Designing a minibinder against an Actinomycetes thioredoxin

The site on this Actinomycetes thioredoxin poses a mixed chemical problem. A tryptophan and a stretch of nonpolar loop residues lie near acidic side chains and a short helix, so a binder has to cover greasy surface while accommodating charges and backbone polar groups.

Target sequence: MSNARDVTAETFDTEVLQSSKPVVVDFWADWCRPCLAFAPILDQLASDHSDKINLVKVDTEAEPQLAAKYGIMALPTLKVFVNGEVVNSLSGLRSKAALETELAGILS

Starting binder, a 78-residue helical minibinder: SSESSSEDEDLAALLMLLNENHERFPEKFAKKLKKLIKRAKEGGDEDAIREVKIMLRTFANSDPEFREFFKRVLALLG

Predicted starting complex, target first:
Amino acid sequence: MSNARDVTAETFDTEVLQSSKPVVVDFWADWCRPCLAFAPILDQLASDHSDKINLVKVDTEAEPQLAAKYGIMALPTLKVFVNGEVVNSLSGLRSKAALETELAGILS
Amino acid sequence: SSESSSEDEDLAALLMLLNENHERFPEKFAKKLKKLIKRAKEGGDEDAIREVKIMLRTFANSDPEFREFFKRVLALLG
Repeated sequence: MSNARDVTAETFDTEVLQSSKPVVVDFWADWCRPCLAFAPILDQLASDHSDKINLVKVDTEAEPQLAAKYGIMALPTLKVFVNGEVVNSLSGLRSKAALETELAGILS
Repeated sequence: SSESSSEDEDLAALLMLLNENHERFPEKFAKKLKKLIKRAKEGGDEDAIREVKIMLRTFANSDPEFREFFKRVLALLG
């Protein structure tokens, strides 16, 4: 079960750009089988690091203009925001351990 | 000459390939992709074309069963 909050074009500024914590944004779609496999991995990451990051998700079917704005080329793609700026862009399914290595700068 | 006519020919070819191979991929993927192709053909909808490319790249990059099929389709879109 995904616990990540759904974010739309209308809530993106508040939930992502104005967040005081780093925000990991999961761009996904229901036709994307690796996206579905990634959701529980991301939920575990956010649970283990809840004092450090927020996790949200963007349904690219519902929000095609957000996907275009942030240059989404393939799914799943994570965009990591700090102080309103993209600081990481990670494309593809990967393990929690790989994510912890890649995101060490915001998790430690 | 017309570059939008060239895109229409590529999209028509893509739709034909999908219809001939519809059993090779998940139903949600096929349904969504066909809908986007029809939108793109009707009005040159750049958002629809962009979404088609995302779908094809996603499967070509991550699903070996469909990789070569979707690489061919991406090449048809230019």

All structures and binding effects here come from computation, and none is measured. At the start, the binder's second helix meets the target's D30, W31 and E61, while its third helix lies across the target's W31, A68 and the loop from I72 to L75. Every substitution is in the binder, and each mutant is built from and compared with the running best, initially the starting design.

Would I54->R/S62->E change predicted binding to the target? Yes, the mutant is expected to bind more weakly. In the third helix, I54 nestles among the target's W31, I72, M73, A74 and L75. Arginine keeps only L75 and a hydrogen bond to the I72 backbone. Further along, E62 reaches the target's P34, while the binder's R50 loses the target's A68. A charge in a nonpolar patch is a plausible cost, though the substitutions are not separated.

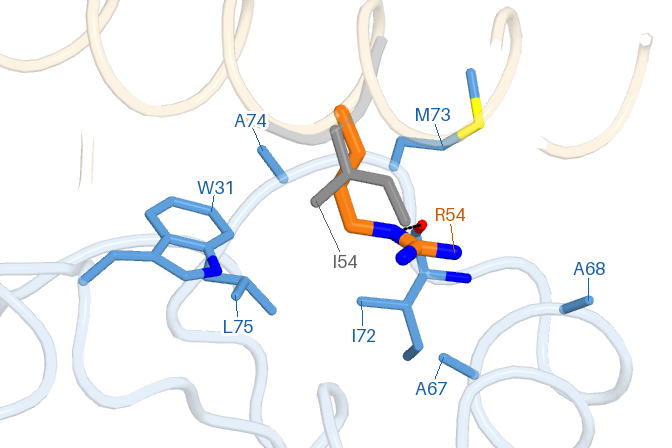
I54->R beside the target's W31 and I72 to L75, with the old side chain gray, the new one orange and target residues blue. In every panel, a dashed line is a polar contact in that particular model; only those that persist from model to model count as bonds in the text.

Is I54->M a predicted upgrade? No, more of a sidegrade. Methionine keeps the target's W31, M73 and L75 but lets go of I72 and A74. A flexible nonpolar chain apparently serves about as well as a branched one here. I54 stays for now.

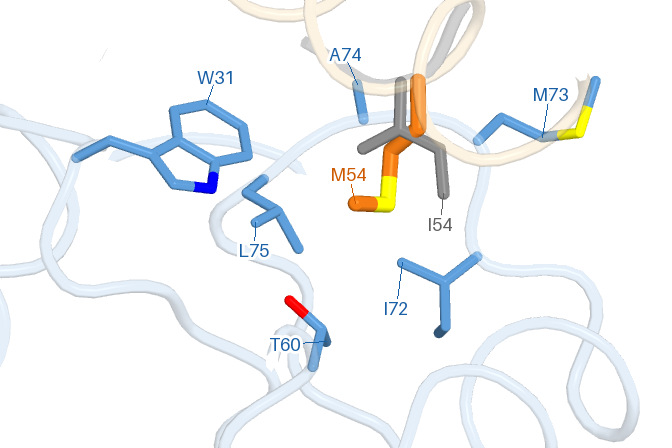
I54->M with the target's W31, T60 and I72 to L75.

Is K28->Q/E51->K expected to keep, gain or lose binding? It is likely to lose binding. K28, in the second helix, forms a salt bridge with the target's D30 and leans on W31, and neutral glutamine does neither. In the third helix, E51 only grazes the target's T60, whereas lysine rests against P64. The lost charge pair may be the cause, but neither change is tested alone.

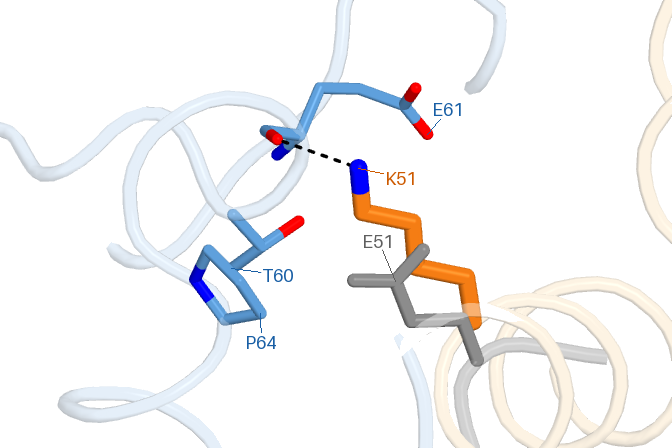
E51->K near the target's T60, E61 and P64.

If V52->I were adopted, would it be worth keeping? Yes, predicted binding improves, and this becomes the running best. Neither side chain at this third-helix position makes steady contact with the target, so the contacts offer no explanation. The extra methylene might improve the binder's own packing.

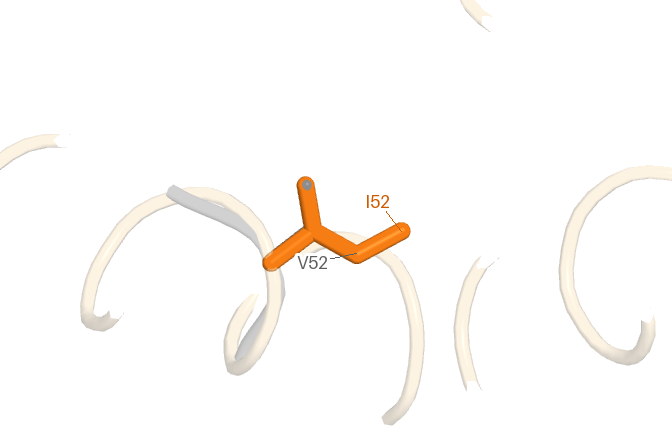
V52->I, with no target residue close enough to draw.

Is it true that F29->W/K32->N would leave binding unaffected? No, predicted binding drops sharply. Both positions are in the second helix, where F29 touches the target's W31, and K32 touches W31 and forms a salt bridge with E61. Asparagine is shorter and uncharged, and tryptophan needs more room, but the mutant cannot be placed reliably on the target and the blame cannot be divided.

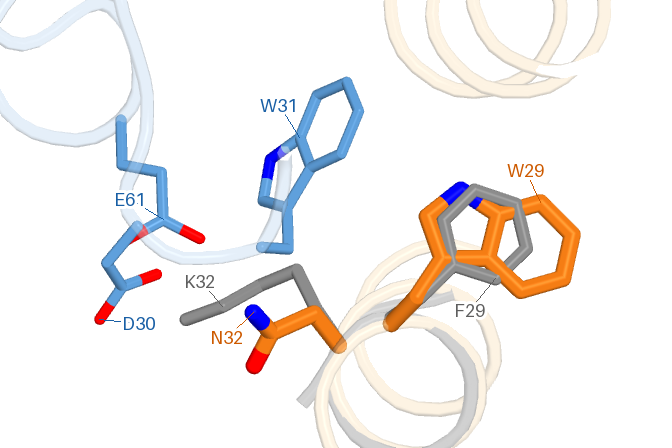
F29->W/K32->N laid onto the earlier design's pose, with the target's D30, W31 and E61.

True or false: R57->F changes predicted binding very little. False; it deteriorates greatly. R57, in the third helix, lies against the target's M73 and hydrogen-bonds to its backbone. With phenylalanine, no dependable binding arrangement emerges. A rigid ring with no polar group may be a poor neighbor for this stretch of backbone.

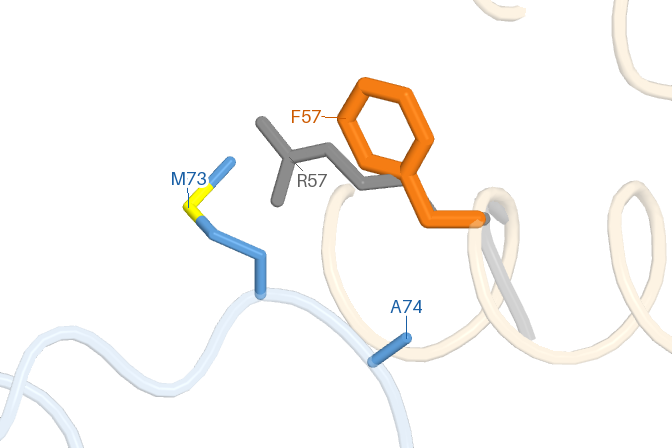
R57->F beside the target's M73 and A74.

Would R57->V bind any differently from the running best? Yes, more weakly, by prediction. Valine touches the target's A74, but the contact and hydrogen bond with M73 are gone. The binder's E51 gains a hydrogen bond to the target's W31, apparently without making up the difference. R57 stays.

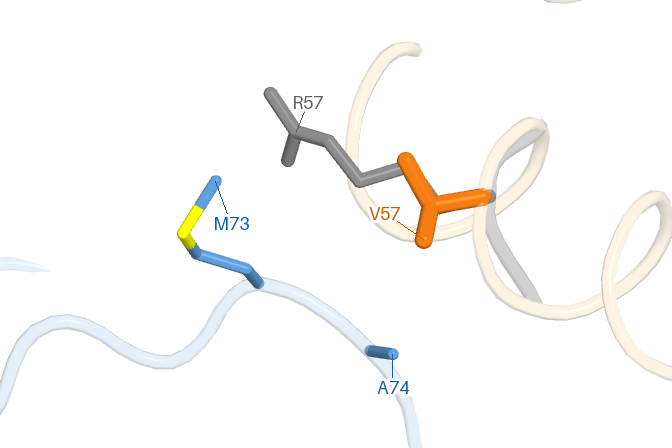
R57->V beside the target's M73 and A74.

Is M55->I an upgrade? No, it is a large predicted downgrade. M55, in the third helix, presses against the target's W31, and with isoleucine the binder has no trustworthy placement. Both residues are nonpolar and similar in size, which suggests that shape matters: an unbranched chain can adapt to the indole ring in ways a branched one may not.

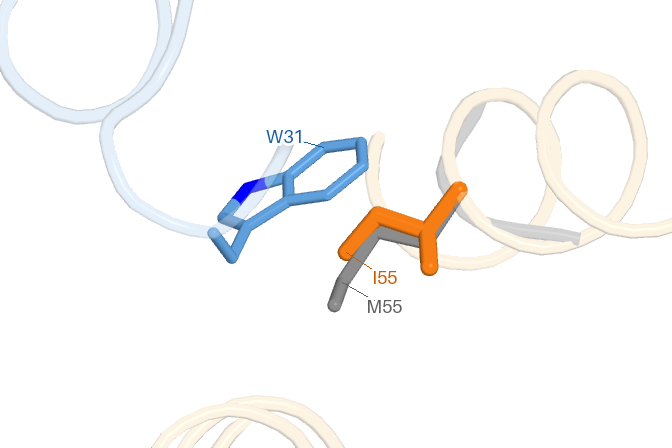
M55->I laid onto the earlier design's pose, with the target's W31.

Should K28->W/M55->H be expected to keep, gain or lose binding? It is likely to lose a great deal. K28 lies against the target's D30 and W31, and M55 against W31. Swapping both flexible chains for rings could crowd that tryptophan, but the mutant's position on the target is too uncertain to show this or to single out either change.

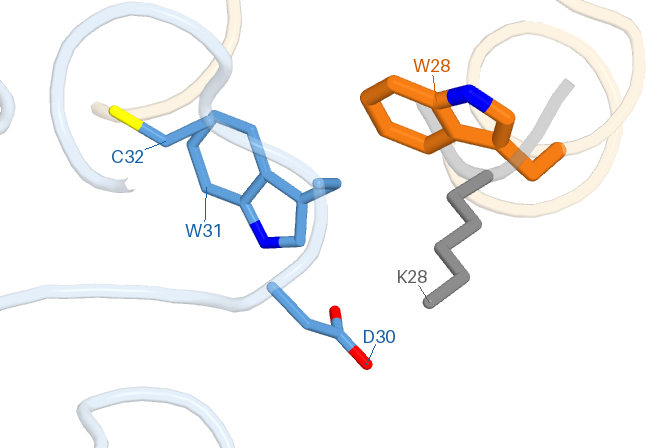
K28->W near the target's D30, W31 and C32.

Would D47->M/I54->M be worth keeping? Yes, predicted binding improves, and both substitutions enter the running best. D47, early in the third helix, only brushes the target's Q65, while methionine settles against Q65 and A68. M54 retains the target's M73, A74 and L75 but gives up W31 and I72. Since I54->M alone made little difference in an earlier background, the new nonpolar reach at 47 is the likelier source of the gain.

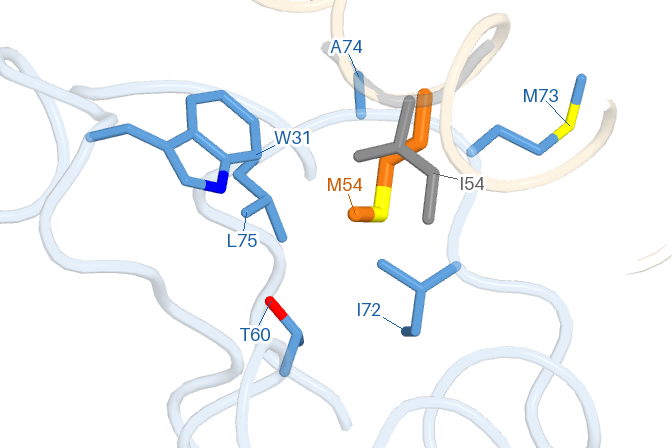
I54->M with the target's W31, T60 and I72 to L75.

Is it true that R50->F would leave binding unaffected? No, predicted binding rises, and F50 is carried forward. From the third helix, arginine touches the target's A68, while phenylalanine covers both A67 and A68. Small alanines offer a nonpolar surface that plausibly suits a flat ring better than a charged group. The gain comes even though the binder's M54 loses the target's M73 and A74.

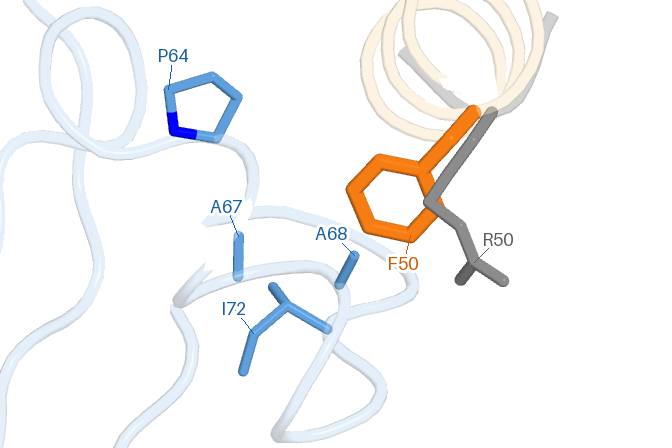
R50->F with the target's P64, A67, A68 and I72.

True or false: F29->Y/R57->E changes predicted binding very little. True, and neither is adopted. Y29 keeps the contact with the target's W31 and adds a hydrogen bond to its backbone. E57 gives up the target's M73, hydrogen bond included, and touches A74. Elsewhere the binder's F50 gains the target's I72, and W31 gains the binder's F59 while losing K28. Gains and losses may cancel, but the bond to M73 is evidently dispensable in this combination.

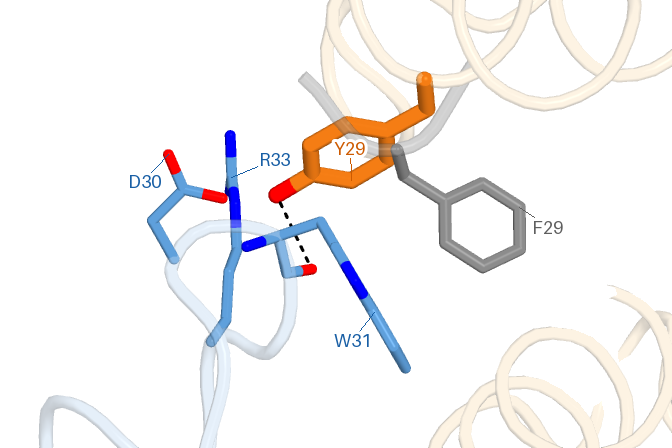
F29->Y near the target's D30, W31 and R33.

Would E51->Q alter predicted binding? No, it stays essentially the same, and E51 remains. Glutamate now rests against the target's P64, and so does the similarly shaped glutamine. Proline has no charge to pair with, which may be why removing this one matters so little.

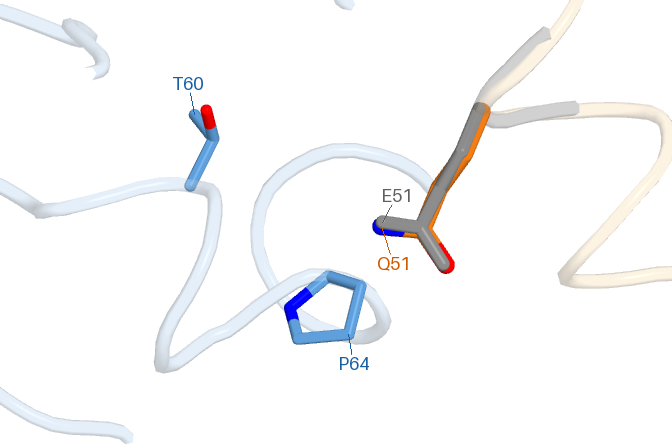
E51->Q near the target's T60 and P64.

Is F29->W/L76->G an upgrade? Yes, a predicted upgrade, and both are carried forward. W29 meets the target's W31 as phenylalanine did, perhaps with more aromatic surface. Position 76, in the fourth helix, has no steady target contact before or after. The credit cannot be assigned, but tryptophan at 29 is tolerated here, so its earlier collapse alongside K32->N probably depended on that partner or background.

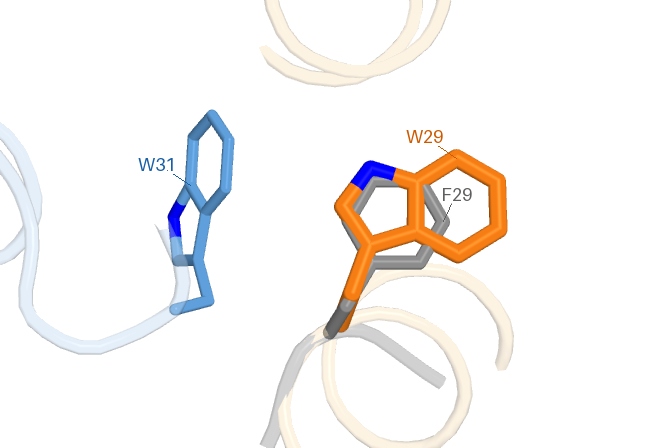
F29->W beside the target's W31.

What is expected of K32->N/M55->L: does it keep, gain or lose binding? It is likely to lose binding. N32 hydrogen-bonds to the target's E61, which lysine lay against, and L55 still touches the target's W31, so the contacts alone do not explain the decline. A shorter, neutral residue at 32 or a branched one at 55 could be responsible, and both would fit the earlier mutants.

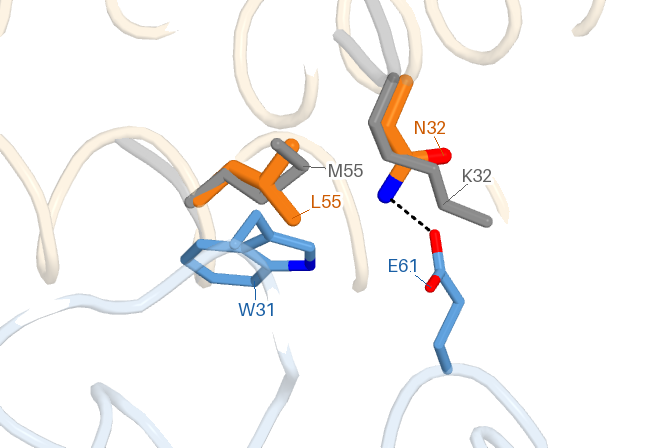
K32->N/M55->L with the target's W31 and E61.

If K41->L were adopted, would it help? No, predicted binding declines. This second-helix position makes no steady contact with the target as either residue, and the only interface change is that the binder's M54 regains the target's M73. The contacts leave the loss unexplained.

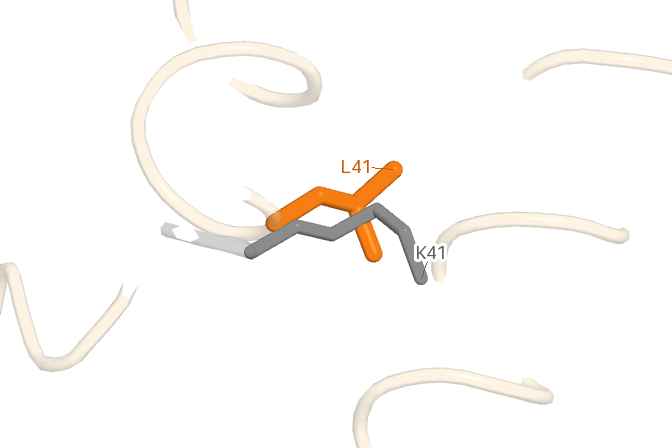
K41->L, with no target residue close enough to draw.

Is it true that K32->Q/E51->R would leave predicted binding unaffected? Yes, essentially, so the pair is not adopted. Q32 keeps the target's E61, hydrogen-bonds to it and also touches W31. R51 keeps the target's P64 and adds a salt bridge with E61, while the binder's M54 again reaches the target's M73. Arginine may be taking over the lysine's role near E61, with no net benefit from the added contacts.

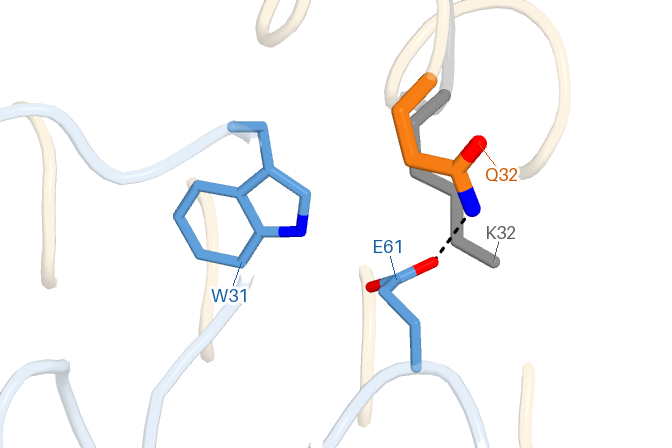
K32->Q beside the target's W31 and E61.

True or false: E51->Q, tried on the current running best, changes predicted binding very little. True. Either side chain rests against the target's P64, and the binder's M54 picks up the target's M73. The charge at 51 again seems unimportant, and E51 stays.

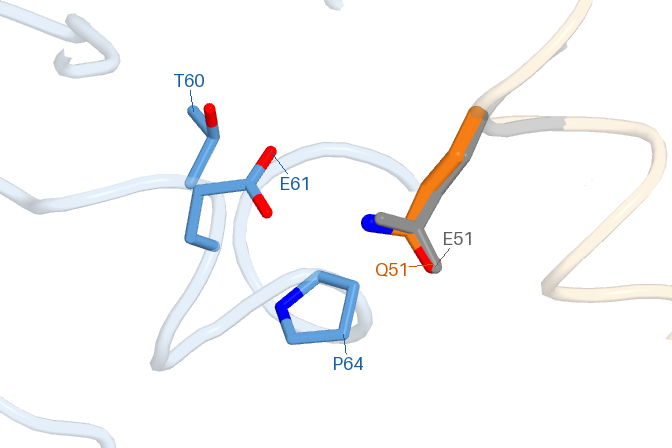
E51->Q near the target's T60, E61 and P64.

Would A12->E bind any differently from the running best? No, the prediction is essentially unchanged, and A12 stays. Neither alanine nor glutamate at this first-helix position holds a contact with the target, so the added charge presumably has little to act on.

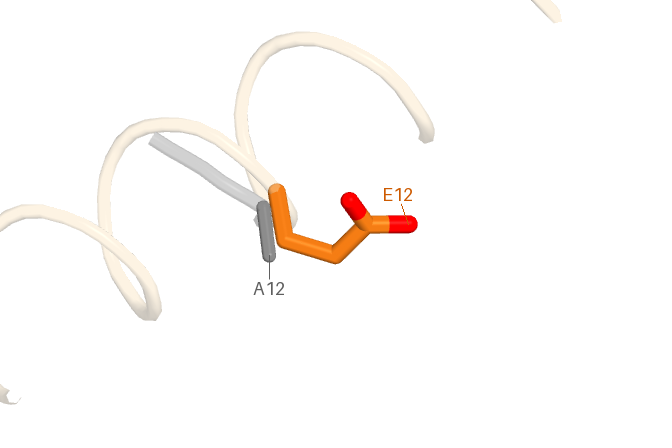
A12->E, with no target residue close enough to draw.

The best design overall carries F29->W/D47->M/R50->F/V52->I/I54->M/L76->G. It is predicted to bind far better than the start, with a confidently modelled interface.

Final binder: SSESSSEDEDLAALLMLLNENHERFPEKWAKKLKKLIKRAKEGGDEMAIFEIKMMLRTFANSDPEFREFFKRVLAGLG

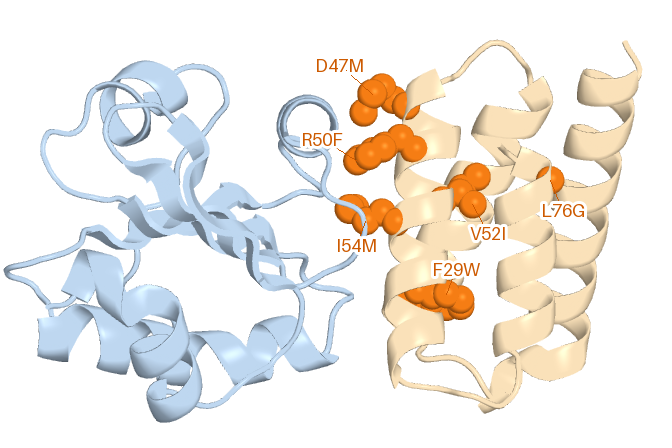
The final complex, with the target pale blue, the binder pale orange and side chains that differ from the start as orange spheres.

What does this target want from a binder? The predictions favor close cover of its W31 by an aromatic residue at binder position 29, an unbranched methionine at 55, and K28, which also pairs with the target's D30. Along the third helix they favor nonpolar side chains: M47 against the target's P64, Q65 and A68, F50 over A67 and A68, and methionine or isoleucine at 54 against I72 and L75.

Polar groups anchor the edges. The binder's R57 hydrogen-bonds to the backbone of the target's M73, and T58, never varied, to that of L75. A long polar side chain at binder position 32 appears to suit the target's E61, while 51 accepts glutamate or glutamine alike. Away from the interface, the predictions favor I52 and K41 for reasons the contacts do not reveal.

The clearest things to avoid, by prediction, are isoleucine at binder position 55 and phenylalanine or valine at 57. Arginine at 54, asparagine at 32, leucine or histidine at 55 and replacing K28 are also suspect, though each appears only in combination with another substitution.